# Reading a nanobody interface on the regulatory protein ArsR

The surface in question was a mostly helical patch of the regulatory protein ArsR, rich in polar and positively charged side chains. The binder was a nanobody of 116 residues. Every structure and binding outcome described here was computed, and none was measured.

Target sequence: MSSESKQDAVFKALANGKRRQMLDAIKDAPLTTGALCERFGEMDRCTVMQHLKVLEEAELIVARREGRERWNHLNALPIQAIHDRWISQYAGHAMNVLSALKGDLED

Starting nanobody: EVQLVESGGGLVQAGGSLRLSCAASGSISNIDIAGWYRQAPGKQRVVVASITSGGSTDYSNSVKGRFTISRDNAKNTVYLQMNSLKPEDTAVYYCWLDDFYGGDYWGQGTQVTVSS

This is the structural model for those sequences.
Amino acid sequence: MSSESKQDAVFKALANGKRRQMLDAIKDAPLTTGALCERFGEMDRCTVMQHLKVLEEAELIVARREGRERWNHLNALPIQAIHDRWISQYAGHAMNVLSALKGDLED
Amino acid sequence: EVQLVESGGGLVQAGGSLRLSCAASGSISNIDIAGWYRQAPGKQRVVVASITSGGSTDYSNSVKGRFTISRDNAKNTVYLQMNSLKPEDTAVYYCWLDDFYGGDYWGQGTQVTVSS
């Protein structure tokens, strides 16, 4: 699978607001699948599990069985890859445009 | 307002086939995940099959090789082809759609009954 195909999967996984909220929920510490279902109790349990599957397939979470429970750990590496490839490079462009505009206004 | 309408359920003998359809009425954003769930009498609703916007599919072990989920995004329609039906497939089947903007939509359910 090409690196572009992997990044497409990450973008698609991040595009849904519910999945971003799930990532935020495990940002500081992992949560069990049961705890996520409880936190997102407005959604059907099966729906929460389908979203977690999309996140796992995008490698944004790593699920580990510890005892009788399944723990979901954040994997931020694909997000860092997007930052390095897209956000940091385009931030330089935006700063160049702002510097040019500031120069024009000071004249 | 979005409403999901299932069709294609009914009574069929074991070994037979049915094709379920789920059409969204009204305006719906790009579909993120679509799926079919079923609920047998006295049991919890469980996932049968799902399909993502990228075409990735997933099936419960009990239906792998017998059921096929597909979607037609232009028509906002999701299908479940059910082959080699067994009495244990008897349930109310619900379609479910989740859009990219937080919309979560469920159908009213369609009864599938497989007689031995």

On the target, the patch comprised A15, G17, K18, R19, C46, T47, Q50, H51 and K53 in helices, with N16 and D44 in loops. Numbering runs sequentially along each chain, without an antibody scheme, and CDR1, CDR2 and CDR3 are the nanobody's binding loops.

A script chose changes to the nanobody, and each candidate was compared with the parent sequence, the best design up to that point. The first parent had no reliable placement on the target, so its residues had no assignable contacts.

## 1. S50D, D58Y, D98E and G102N

This candidate combined S50D and D58Y in CDR2 with D98E and G102N in CDR3. The prediction: probably a worse binder. It also lacked a reliable placement, leaving no contacts to explain the result, and it was dropped.

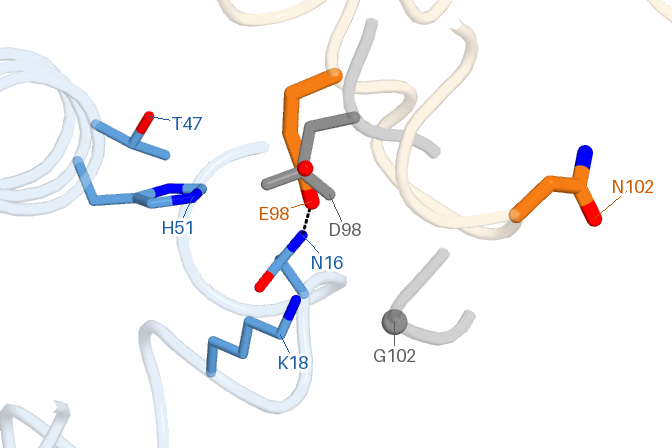
D98E and G102N near target N16, K18, T47 and H51, with old side chains gray, new ones orange and target residues blue. These views use one predicted model apiece and draw its polar contacts as dashes; a bond that most other predictions lack is treated as absent in the text.

## 2. D32E, T52F and S56R

D32E lengthened an acid in CDR1, while T52F and S56R put larger side chains in CDR2. When these were applied, contact with the target was predicted to weaken. The binding position remained uncertain, and the parent stayed.

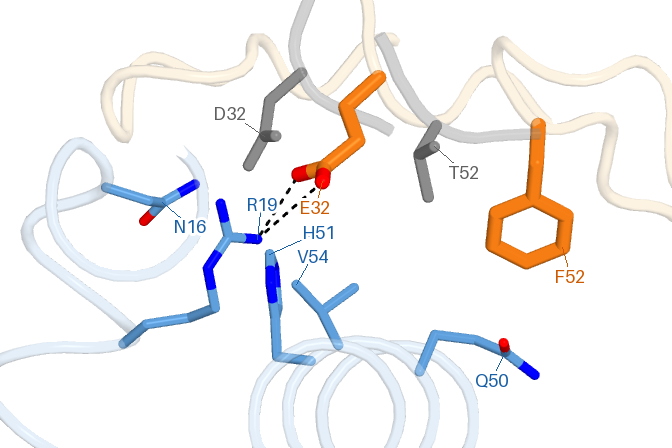
D32E and T52F with target N16, R19, Q50, H51 and V54.

## 3. T52F, D98E and G103K

Here T52F accompanied two CDR3 changes, D98E and G103K. In terms of predicted binding, the candidate was inferior to the parent. No dependable complex emerged to show why, and it was set aside.

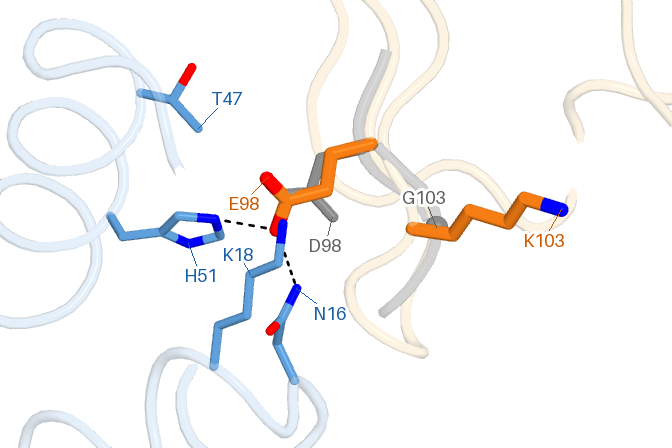
D98E and G103K with target N16, K18, T47 and H51.

## 4. S56R and D98E

This candidate paired an arginine in CDR2 with a longer acid in CDR3. Introducing S56R and D98E was expected to lower binding. Again the contacts were unresolved, and the starting sequence remained the parent.

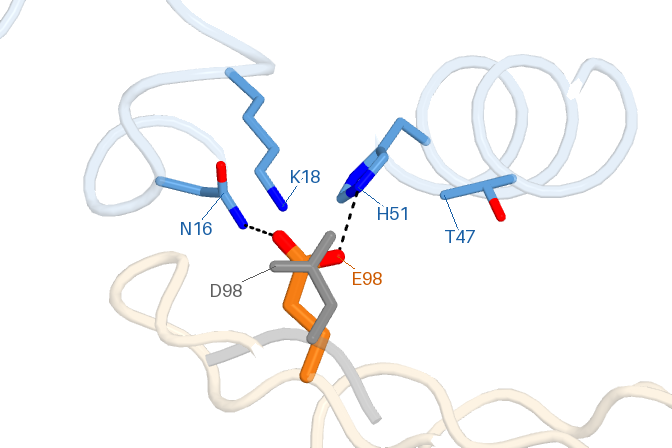
D98E with target N16, K18, T47 and H51.

## 5. D32E, T52F and D98E

Each loop received one change: D32E, T52F and D98E. The prediction: probably a far better binder, and it became the parent.

The nanobody now had a well-defined position. Its E32 formed a salt bridge with target R19, and its F52 lay against target Q50. Its E98 hydrogen-bonded to target N16 and H51, and both rested against and formed a salt bridge with target K18.

Glutamate reaches one carbon farther than aspartate, which plausibly let both acids meet the target's positive charges. Candidates 2 and 3 each held two of these changes without a predicted gain, suggesting that the three worked together, although each also carried another change.

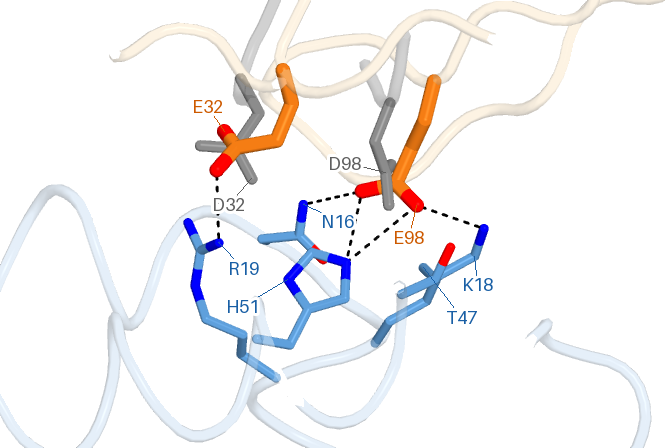
D98E and D32E with target N16, K18, R19, T47 and H51.

## 6. E32N, G54N, T57I and F100Y

E32N removed the acid paired with target R19, and F100Y added a hydroxyl to a ring lying against target K12 and A15. G54N and T57I altered CDR2 residues with no stable contact. With these applied, binding was predicted to weaken sharply, and the parent stayed.

The candidate could not be placed reliably. Losing the salt bridge was a plausible cause, but it could not be separated from the other changes.

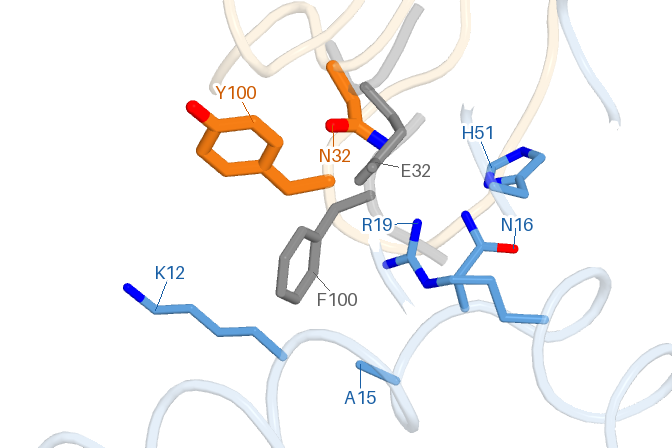
F100Y and E32N overlaid on the parent's pose, with target K12, A15, N16, R19 and H51.

## 7. S56N and W96M

S56N replaced a CDR2 serine hydrogen-bonded to target Q50, and W96M replaced a CDR3 tryptophan that only grazed target K18 and T47. For predicted binding, the candidate was on par with the parent, which was retained.

The binder's N56 kept the bond to Q50, M96 made no lasting contact, and framework Y37 gained a hydrogen bond to target D44. Position 56 apparently accepted another polar side chain, and the tryptophan seemed dispensable.

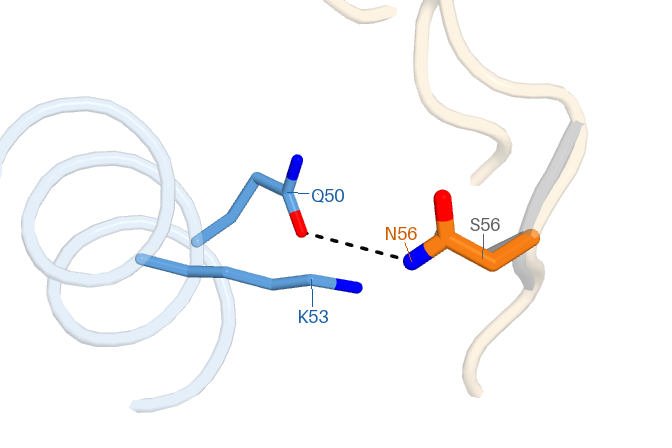
S56N with target Q50 and K53.

## 8. F52L and E98P

F52L replaced the ring against target Q50, while E98P replaced the acid engaging target N16, K18 and H51. Introducing them was expected to lower binding greatly, and neither was kept.

The nanobody adopted a different pose, with its L52 against target V54 and E57 and its P98 merely brushing target N16, R19 and H51. Proline has no charge or polar side chain and restricts the backbone, so it probably could not do glutamate's job, though F52L may also have contributed.

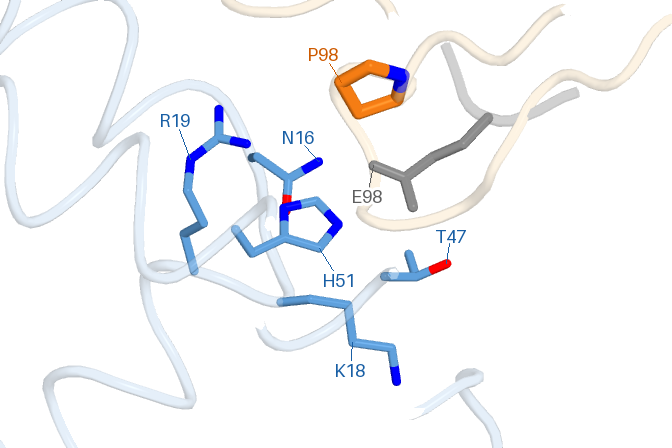
E98P with target N16, K18, R19, T47 and H51.

## 9. I33T, F100R, Y101T and D104H

I33T altered a CDR1 residue resting on target H51. In CDR3, F100R and Y101T replaced rings against target A15, and D104H removed a salt bridge to target K18. The binder's F100 had also touched target K12, and its Y101 shared a backbone hydrogen bond with target G17. The prediction: probably a far worse binder, so the parent stayed.

No trustworthy pose remained. Removing an acid and adding arginine near target lysines may have been unfavorable, as may the loss of hydrophobic contact.

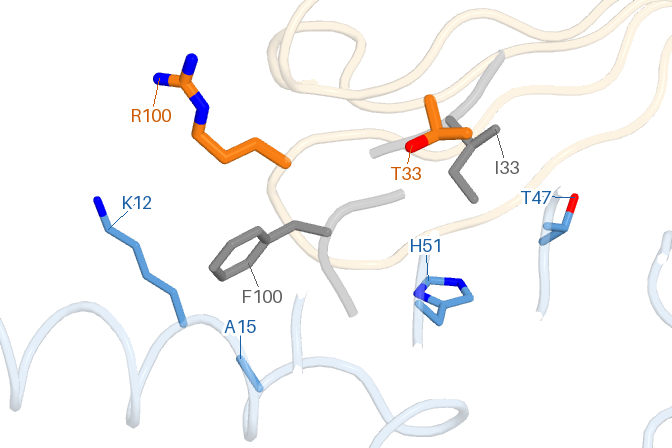
F100R and I33T overlaid on the parent's pose, with target K12, A15, T47 and H51.

## 10. G54N, S56R, D58S and F100L

In CDR2, G54N changed a residue without stable contacts, S56R one bonded to target Q50, and D58S one against target C46. F100L replaced the ring beside target K12 and A15. With these applied, binding was predicted to strengthen, and all four were carried forward.

The binder's N54 grazed target Q50 and K53, S58 still met C46, and L100 made a backbone hydrogen bond to target N16. Its R56 kept the bond to Q50 despite lying near the like charge of K53. The smaller leucine may have let CDR3 settle differently, but no single change could be credited.

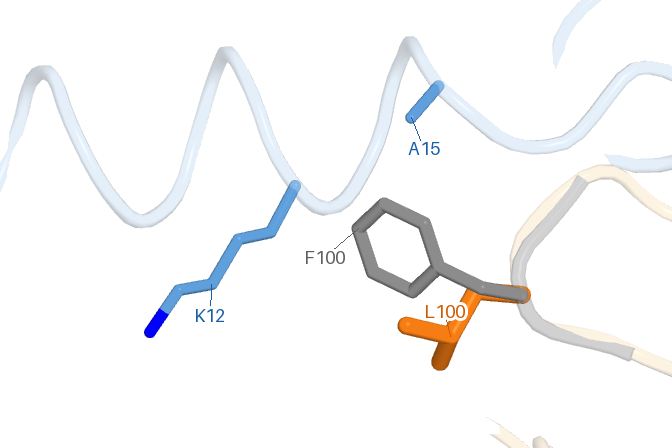
F100L with target K12 and A15.

## 11. E98T, L100F, Y101H and G102K

All four changes fell in CDR3. E98T removed the acid at target N16, K18 and H51, and L100F altered the residue bonded to N16. Y101H changed the residue at target A15 and G17, while G102K enlarged a glycine skimming target N16, G17 and K18. In predicted binding, this was far inferior to the parent and was discarded.

Its placement became uncertain. Losing an acid while adding a lysine beside target K18 plausibly replaced attraction with repulsion.

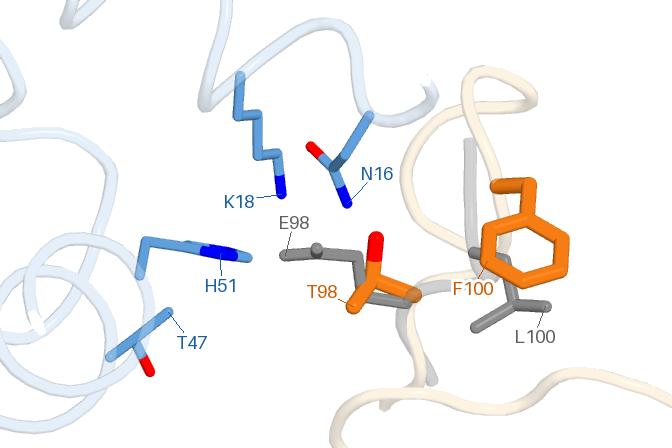
E98T and L100F overlaid on the parent's pose, with target N16, K18, T47 and H51.

## 12. I33K and F52Y

I33K put a charge on a residue now resting against target T47, and F52Y added a hydroxyl to the ring on target Q50. Introducing the pair was expected to reduce binding sharply, and the parent stayed.

No convincing complex formed. Burying lysine is costly, which made I33K a reasonable suspect, but the hydroxyl might also have fitted poorly.

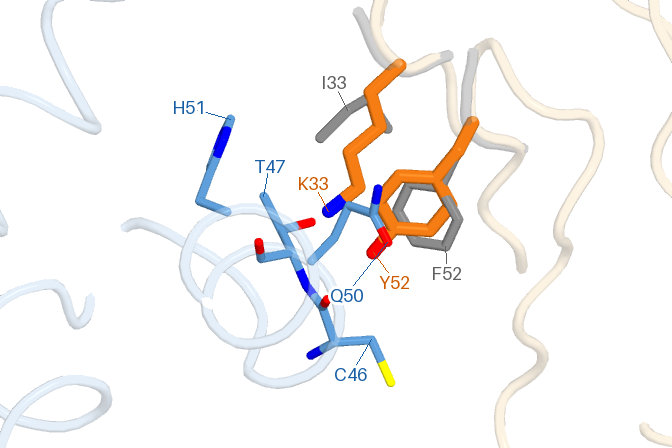
F52Y and I33K overlaid on the parent's pose, with target C46, T47, Q50 and H51.

## 13. L100I, Y101I, G102H and D104K

L100I, Y101I and G102H rebuilt the CDR3 stretch running along target A15 to K18, and D104K reversed a charge paired with K18. The prediction: probably a far worse binder, and it was dropped.

The pose was no longer well defined. Charge repulsion was a likely factor, and the branched isoleucines may have disturbed the backbone hydrogen bonds to target N16 and G17.

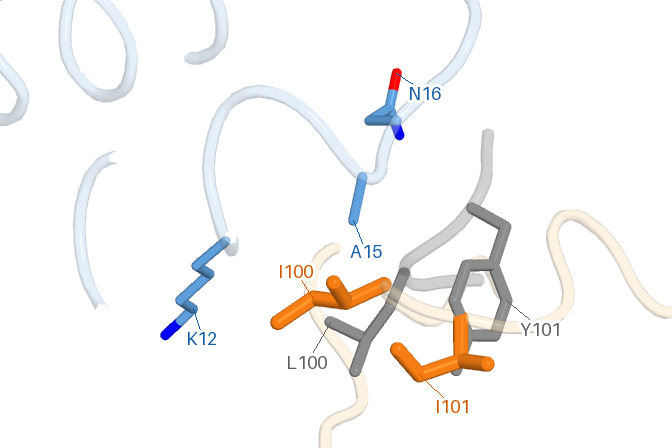
L100I and Y101I with target K12, A15 and N16.

## 14. N54D, D99V and L100Y

N54D altered a light contact with target Q50 and K53, D99V a light contact with target N16, and L100Y the residue whose backbone bonded to N16. With these applied, binding was predicted to weaken greatly, and the parent stayed.

The candidate had no dependable placement, and the old contacts offered little explanation. Tyrosine at 100 had also appeared in candidate 6, again among other changes.

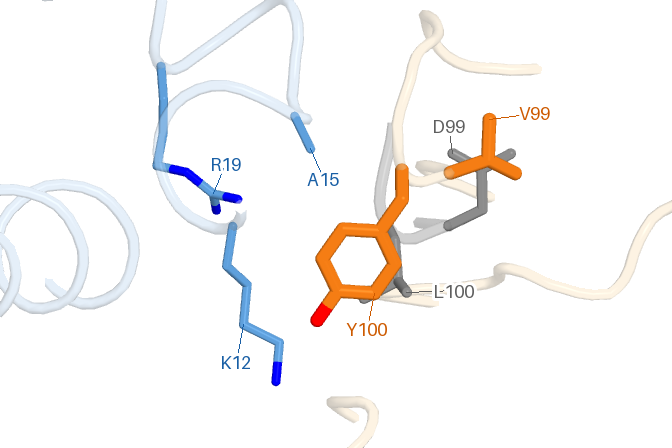
L100Y and D99V with target K12, A15 and R19.

## 15. E98D and G102R

E98D shortened the acid serving target N16, K18 and H51, and G102R enlarged the glycine beside target N16, G17 and K18. For predicted binding, the candidate fell far below the parent and was not kept.

It could not be positioned with confidence. Aspartate preserved the charge but may have lacked the reach, while arginine may have crowded or repelled target K18.

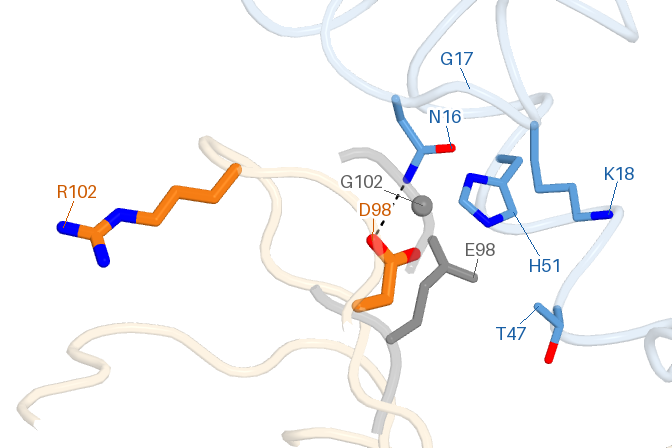
E98D and G102R with target N16, G17, K18, T47 and H51.

## 16. A34V, F52L, E98M and L100Y

A34V changed a CDR1 residue with no stable contact. F52L, E98M and L100Y altered the residues meeting target Q50, the N16, K18 and H51 cluster, and N16, respectively. Introducing them was expected to lower binding greatly, so the parent stayed.

Again no reliable pose appeared. Methionine is about as long as glutamate but uncharged, so length alone was perhaps insufficient at 98, although the other changes clouded that inference.

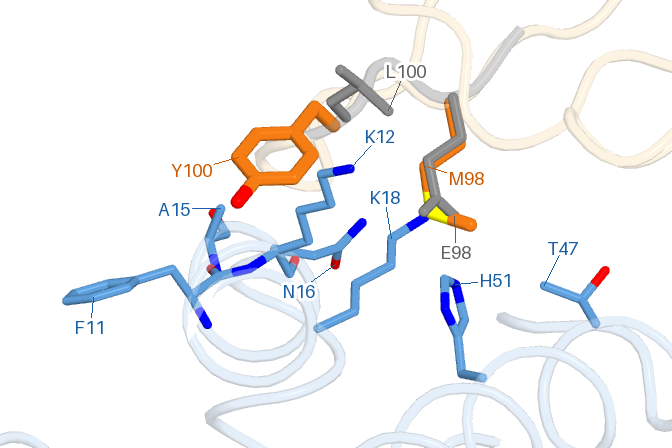
E98M and L100Y overlaid on the parent's pose, with target F11, K12, A15, N16, K18, T47 and H51.

## 17. A34V and G103K

A34V in CDR1 and G103K in CDR3 changed residues that made no consistent contact with the target. The prediction: probably a better binder, and both were kept.

Neither new side chain gained a stable contact, but the binder's E32 acquired a hydrogen bond to target N16. The effect was presumably indirect, perhaps through loop shape. Both changes had appeared in candidates that lost, a reminder that a group's outcome says little about each member.

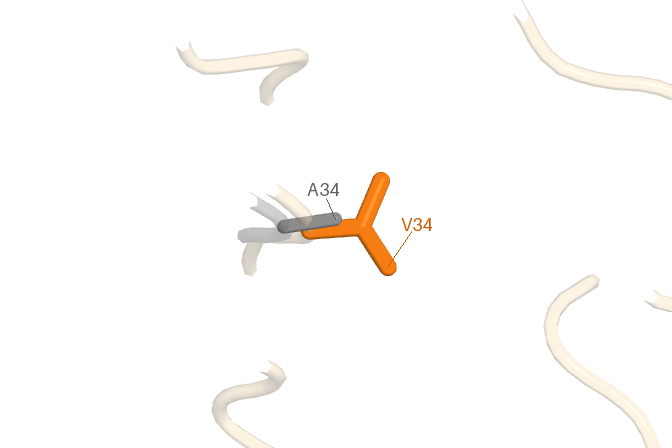
A34V, with no target residue close enough to be drawn.

## What the predictions favored on this surface

Candidate 17 was the best overall, predicted to bind far better than the start and with a confidently modelled interface. It carried D32E, A34V, T52F, G54N, S56R, D58S, D98E, F100L and G103K.

Final nanobody: EVQLVESGGGLVQAGGSLRLSCAASGSISNIEIVGWYRQAPGKQRVVVASIFSNGRTSYSNSVKGRFTISRDNAKNTVYLQMNSLKPEDTAVYYCWLEDLYGKDYWGQGTQVTVSS

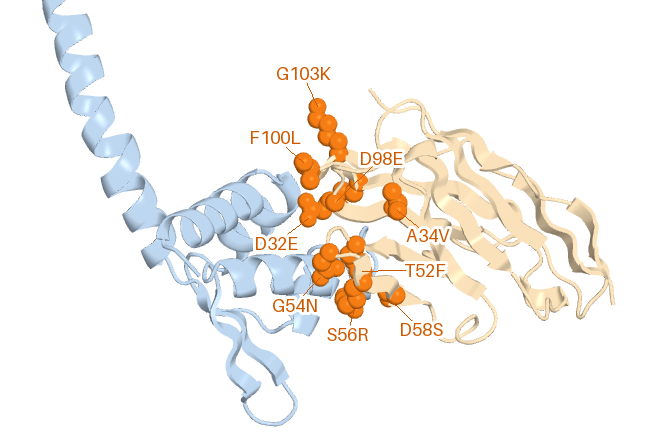
The whole final complex, with the target pale blue, the binder pale orange and side chains that differ from the start as orange spheres.

Above all, the predictions favored acids able to reach the target's positive charges. The binder's E32 paired with target R19, and its E98 and D104 with target K18. Both glutamates also engaged target N16 and H51.

Around these, the favored designs placed the binder's hydrophobic I33 on target T47, F52 on target Q50 and Y101 on target A15. Backbone hydrogen bonds ran from the binder's L100 and Y101 to target N16 and G17. Position 56 bonded to Q50 as serine, asparagine or arginine, and framework Y37 and V47 met target D44.

The predictions disfavored candidates that removed or shortened those acids, replaced I33, F52 or Y101, enlarged G102, or put tyrosine at 100. These changes always came in groups, so each warning is tentative. Added positive charge was tolerated at binder positions 56 and 103, but appeared best avoided at 102 and 104, beside target K18.